Engineer: The target is a peroxiredoxin family protein: MKGEKEANVQPKLELQEVVPYLNLPSSKGMDVNLWDFKQRKNLVLIFHHGRACPHCRKKLKELAGVYKEIQALEAEILAVSFDNFEDAKKQGEEDGLPFPLLLDQSRATTERFTFIDKSRSLPFPTVFITDKFGALRYQKIAEEAIELPNAIEILRWLIFIESECPECSHL

The starting design is an 85-residue minibinder: MARPRPRARIEGGILFASIEWTDRRGRTVEITLVLPFDALSILTSREAKRARARAVREAARSGRPVSDEVEVDGHRLRIRVRARR

Structure prediction before any mutation:
């Protein structure tokens, strides 16, 4: 059986470094700026194919099912695609997604964070997890959306981030 | 610093998590946490953070495993810490 497979590319981002700028329109009608979460929220950033991708929708619905737990760990989910506003709005409504769907129509944000799959003109499916300082703690760039971490794996990383004891290194 | 290796499972509504890292003195520190999955917010409370810090300090000082329990908003957090070279 084939195991899980990462996309065959070298990541653009480095662990422990602050992730790039992001300011995008959203399915909720307001622009979302990554800077607004600094010092307030851990972030789960997901680059996906949008409403037409069944595996992407399944992954986002799994996260919706644990959204209460994600919020309890002082985290937010931001899901980025190339979809237009109408398709993103429909996706959020049809799938009951409580978090914003961000629209990267210029593709510039996607290019800063990850890669575009030229054969499909869509992003490689990608998950990033940052702490409250915007520092990268986890990344996975995948060939297919089914290969992205599931909700429990994402929660595991958020639990780790919130369970660290940085003051203890002073002792 | 080597990548952290978090482990977590949920069984019967209870989260079992263990987290291991190397501190600045080169010691391997492992924290094991047990708490209700529907009360994860207690991990961010001051009480839980202080209890974890106390347990890590004591494990490092004594060289022995340290166990503690704290209660936050009616939910119990069990903490176990081990530090070794």

Where do they meet?

Analyst: On a mostly helical surface of the target, around Glu69 to Glu74 and Ile152 to Leu171. All structures and outcomes here are computed predictions, and none comes from an assay.

Engineer: The first candidate gives the binder leucine in place of Pro6, on the first strand against target Arg156, Trp157 and Phe160, and isoleucine in place of Val56, on the second helix against target Cys168. What happens?

Analyst: Predicted affinity is higher, making this the running best. Both positions keep their partners. Leucine may suit a strand better than proline, and isoleucine adds nonpolar bulk, but either change could be responsible.

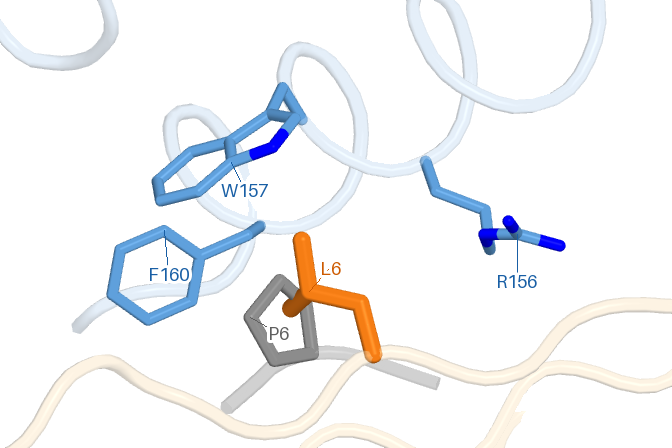
Leucine (orange) in place of binder Pro6 (gray), with target Arg156, Trp157 and Phe160 (blue). Throughout, dashed lines are the polar contacts of just the one model drawn; only those that persist from model to model count as bonds in the text.

Engineer: On the binder's first helix, what about alanine in place of Ser41, which touches target Ala72, and methionine in place of Leu43, which grazes target Leu73 and Ile159?

Analyst: The pair is expected to hurt and is dropped. Alanine still meets Ala72 and methionine rests on Ile159, so the contacts don't explain the loss.

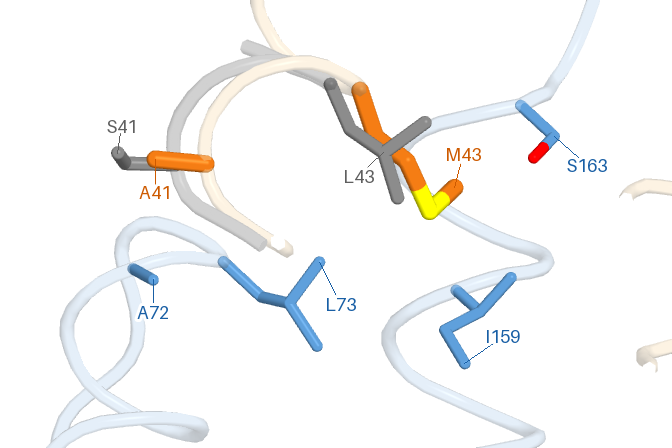
Alanine and methionine in place of binder Ser41 and Leu43, with target Ala72, Leu73 and Ile159.

Engineer: Next is glutamate in place of Arg3, a loop residue brushing target Leu15, Tyr138, Gln139 and Trp157, with phenylalanine in place of Leu40, on the first helix against target Glu69 and Leu73.

Analyst: Predicted affinity is lower, so neither stays. Glutamate finds no stable partner. Phenylalanine adds target Ile159, but binder Ser41 loses target Ala72, perhaps because the ring shifts the helix.

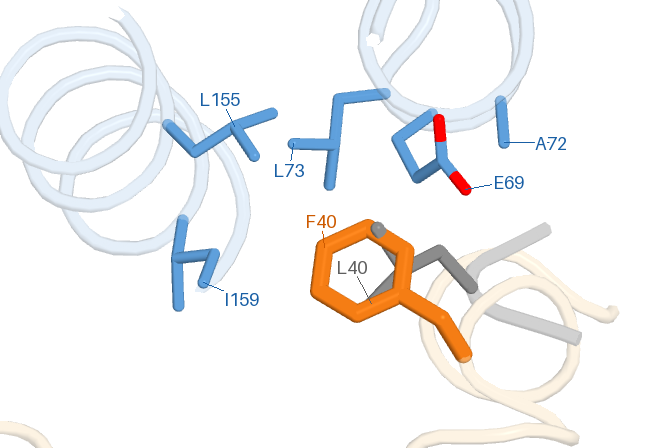
Phenylalanine in place of binder Leu40, with target Glu69, Leu73 and Ile159.

Engineer: And leucine in place of that same Arg3, with alanine in place of Pro4, which lies against target Trp157 and Phe160?

Analyst: This is predicted to be harmful, and the running best stands. Leucine takes over both aromatic partners, but alanine disengages and binder Leu6 loses target Trp157. Proline's rigidity may help position this loop.

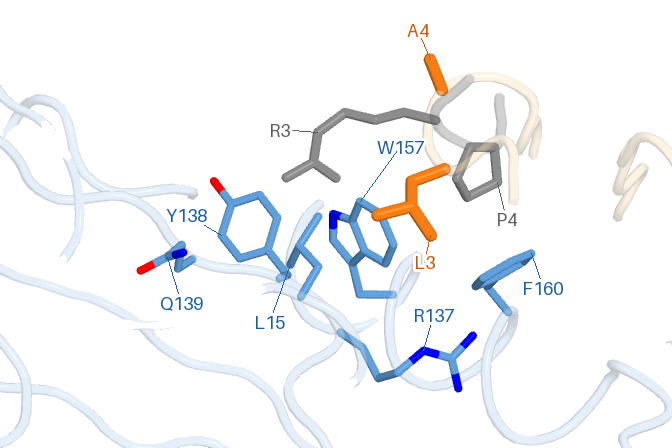
Leucine and alanine in place of binder Arg3 and Pro4, with target Trp157 and Phe160.

Engineer: What about phenylalanine in place of Ile19, on the second strand against target Ile159 and Phe160, and isoleucine in place of Thr44, on the first helix against target Leu73, Glu74 and Glu162?

Analyst: Predicted affinity is much higher, and both carry forward. Phenylalanine keeps the old partners and adds target Ser163, while isoleucine retains the glutamates. Binder Arg57 also gains a salt bridge to target Glu167. Fuller nonpolar packing is a plausible reason, though the credit can't be divided.

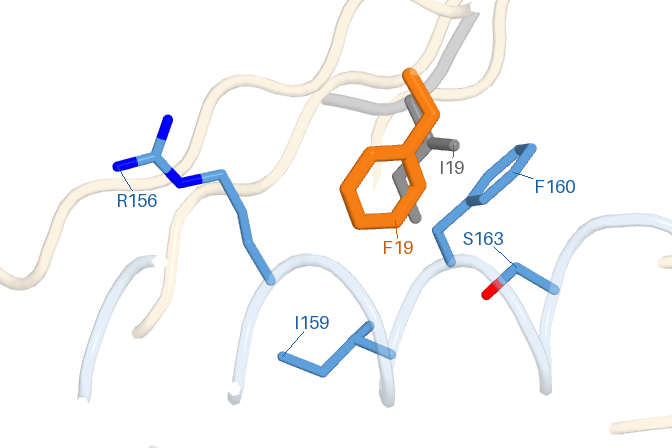
Phenylalanine in place of binder Ile19, with target Ile159, Phe160 and Ser163.

Engineer: Now take tryptophan in place of Phe37, in a loop against target Glu69 and Leu155, and leucine in place of Arg52, on the second helix. That arginine touches target Pro166 and hydrogen-bonds to the backbone of target Glu162.

Analyst: Predicted affinity is much lower, and both are discarded. Tryptophan keeps the same partners, while leucine meets target Ser163 but cannot replace the hydrogen bond. Binder Phe19 loses target Ile159 and the Arg57 salt bridge disappears, suggesting a wider disturbance, possibly from the bulkier ring.

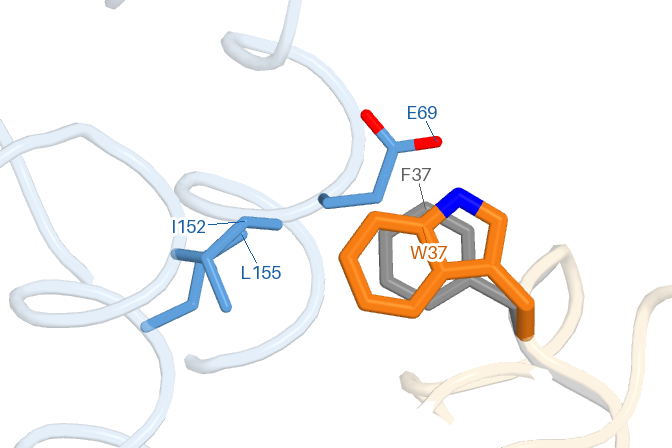
Tryptophan in place of binder Phe37, with target Glu69, Ile152 and Leu155.

Engineer: How about isoleucine in place of the lightly engaged Leu43, and lysine in place of Arg57, which pairs with target Glu167?

Analyst: Predicted affinity is about the same, so the running best stays. Isoleucine meets target Glu162, lysine has no lasting contact, and binder Arg25 gains a hydrogen bond to target His170. Either the salt bridge matters little or the gains offset its loss.

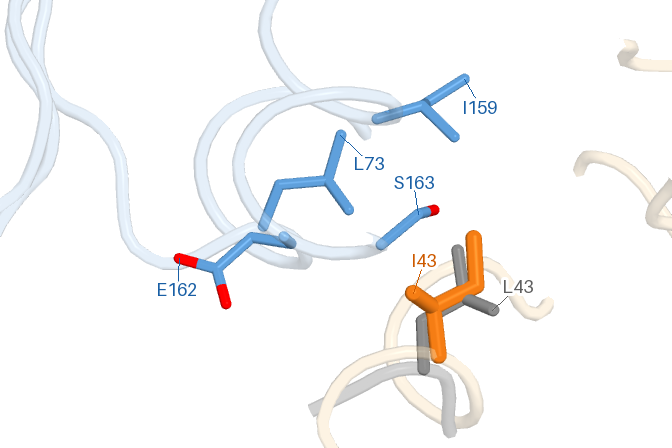
Isoleucine in place of binder Leu43, with target Leu73, Ile159 and Glu162.

Engineer: Consider lysine in place of Trp21, on the second strand against target Phe160 and Glu164, with valine in place of Ala53, on the second helix against target Pro166 and Glu167.

Analyst: That is expected to hurt badly and is not kept. Lysine meets target Cys168, valine meets target Cys165, and binder Leu6 loses target Arg156. Losing the broad ring against Phe160 is a likely cost, although valine may contribute.

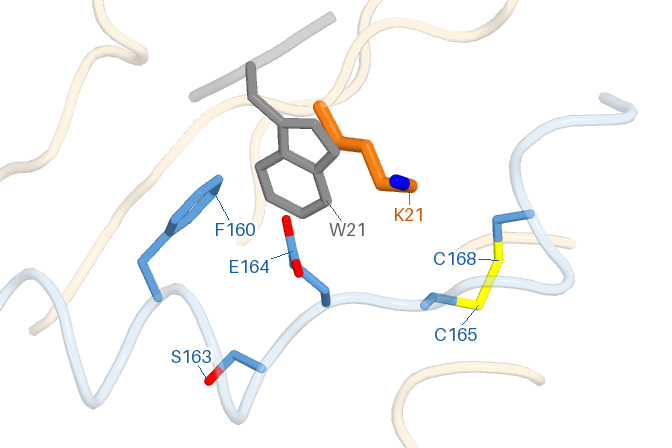
Lysine in place of binder Trp21, with target Phe160, Glu164 and Cys168.

Engineer: What comes of glutamate in place of Ala8, on the first strand against target Arg156, and methionine in place of Ile56, now against target Pro166?

Analyst: They are predicted to be harmless but bring no gain, so neither stays. Glutamate forms a salt bridge with Arg156 and touches target Ile152, while methionine only skims the target. An exposed charge pair may gain little over contact with water.

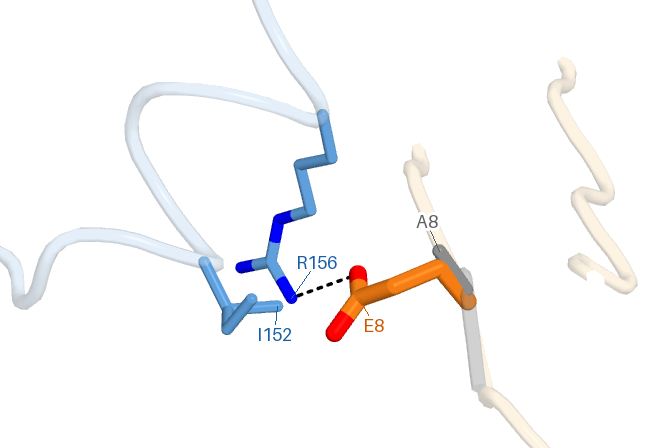
Glutamate in place of binder Ala8, with target Ile152 and Arg156.

Engineer: Next are leucines in place of Asp23 and Ile31, on the second and third strands. Neither old residue touches the target consistently.

Analyst: This candidate is predicted to be helpful and becomes the running best. Leu23 lies against target Ser169 and Leu171, and Leu31 against target Ser163. Binder Arg24 and Arg25 gain hydrogen bonds to the target backbone at Ser169 and His170. Together, the changes seem to secure the target's tail.

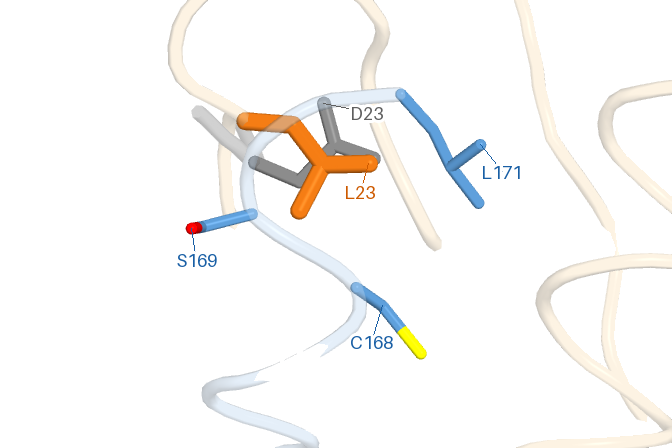
Leucine in place of binder Asp23, with target Cys168, Ser169 and Leu171.

Engineer: And isoleucine in place of Leu6, which touches target Arg156, Trp157 and Phe160, with lysine in place of Leu23, against that tail?

Analyst: Predicted affinity is lower, so both leucines remain. Isoleucine keeps all three partners, but lysine merely brushes target Cys168, and both neighboring hydrogen bonds vanish. With either aspartate or lysine the tail is poorly engaged, suggesting that position 23 prefers a nonpolar side chain.

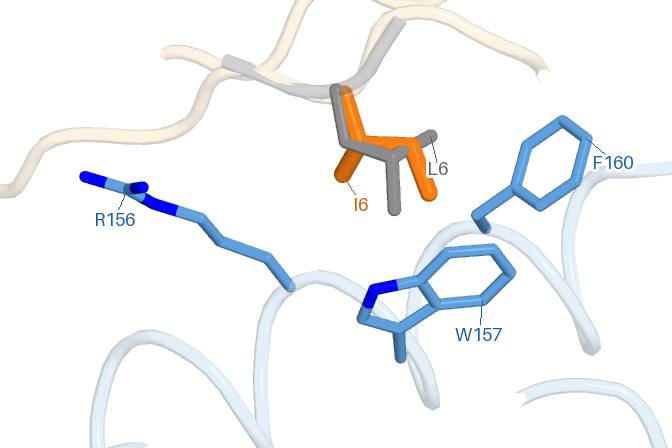
Isoleucine in place of binder Leu6, with target Arg156, Trp157 and Phe160.

Engineer: Suppose isoleucine in place of Leu6 comes instead with phenylalanine in place of Leu40, now touching target Glu69, Leu73 and Ile159?

Analyst: The combination is expected to hurt and is set aside. Both keep their partners and phenylalanine adds target Ala72, so contacts offer no explanation. Each change appears in two losing candidates, but never alone.

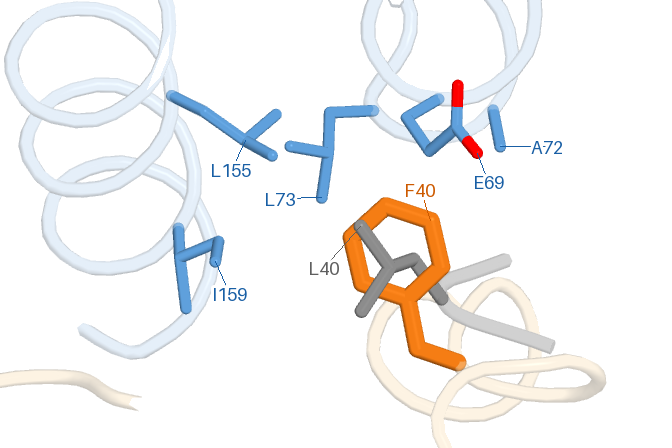
Phenylalanine in place of binder Leu40, with target Glu69, Ala72, Leu73 and Ile159.

Engineer: What about restoring isoleucine in place of Phe19, against target Ile159, Phe160 and Ser163, and valine in place of Ile56, currently against target Cys168?

Analyst: Going back is predicted to be harmful, so the running best holds. Valine keeps Cys168, but position 19 loses Ser163, and binder Leu40 loses target Ile159. This fits a space-filling role for the ring without isolating it.

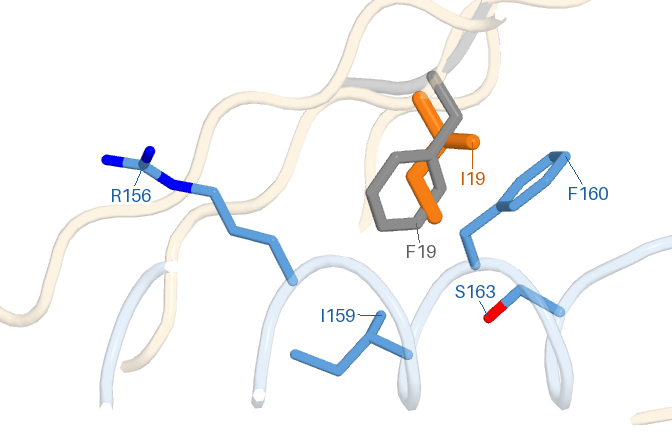
Isoleucine in place of binder Phe19, with target Ile159, Phe160 and Ser163.

Engineer: Then glutamate in place of Arg52, which hydrogen-bonds to the target backbone at Glu162 and Ser163, with threonine in place of Ala53, now just skimming target Cys165, Glu167 and Cys168?

Analyst: Predicted affinity is essentially unchanged, and neither is adopted. Glutamate touches Ser163 without those bonds, and threonine settles on Cys165. The bonds may be dispensable, or new packing by binder Leu43 and Ile44 may compensate.

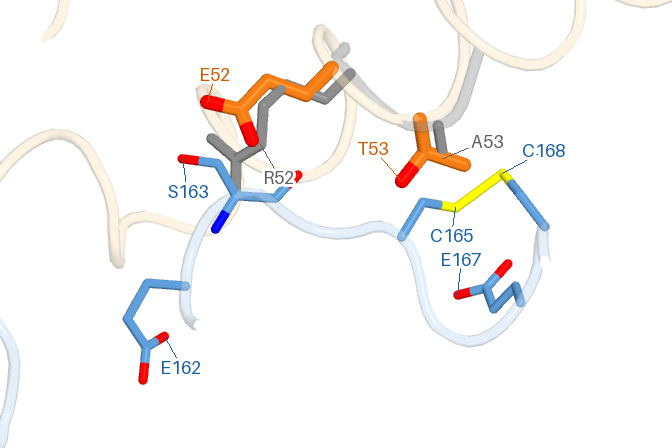
Glutamate and threonine in place of binder Arg52 and Ala53, with target Glu162, Ser163 and Cys165.

Engineer: And phenylalanine in place of Leu23, against target Ser169 and Leu171, with threonine in place of Ala60, on the second helix and grazing that same Leu171?

Analyst: The pair is expected to be neutral, leaving the running best as it is. Both touch Leu171, and phenylalanine trades Ser169 for target Cys168, while binder Arg24 loses its backbone hydrogen bond. Position 23 seems to tolerate a larger nonpolar group.

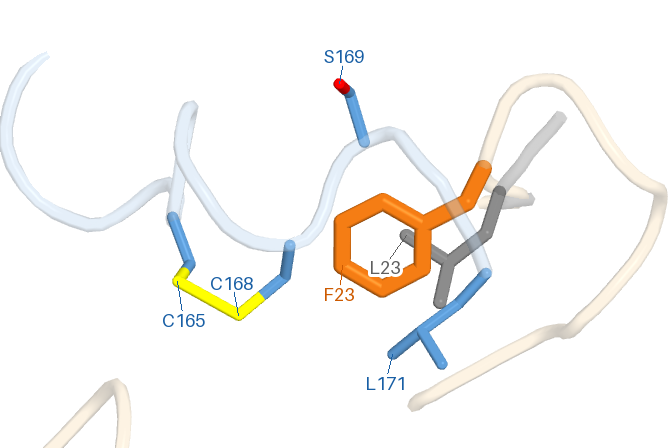
Phenylalanine in place of binder Leu23, with target Cys168, Ser169 and Leu171.

Engineer: Which design is best overall?

Analyst: The one carrying Leu6, Phe19, Leu23, Leu31, Ile44 and Ile56, with a confidently modelled interface and much higher predicted affinity than the start: MARPRLRARIEGGILFASFEWTLRRGRTVELTLVLPFDALSILISREAKRARARAIREAARSGRPVSDEVEVDGHRLRIRVRARR

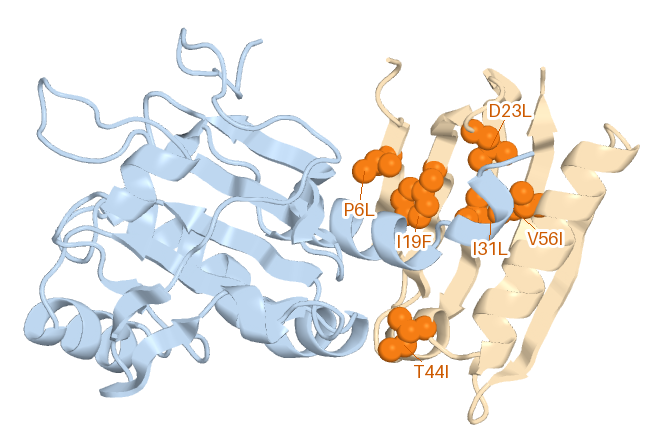
The final complex, with the target pale blue, the binder pale orange and changed side chains as orange spheres.

Engineer: What does this target want from a binder?

Analyst: The predictions favor nonpolar coverage of the target helix from Arg156 to Ser163, using binder Pro4, Leu6 and Leu31 and the rings of Phe19 and Trp21. Alongside, binder Phe37, Leu40 and Ile44 cover the patch from target Glu69 to Glu74. Toward the target's tail, they favor isoleucine at binder position 56 and a nonpolar residue at 23, with neighboring hydrogen bonds to the target backbone. Salt bridges show no clear benefit.

Because the changes come in pairs, individual blame is uncertain. Still, the predictions argue against lysine at binder positions 21 and 23, bulkier residues at 37 and 40, isoleucine at 6 or 19, and removing Pro4.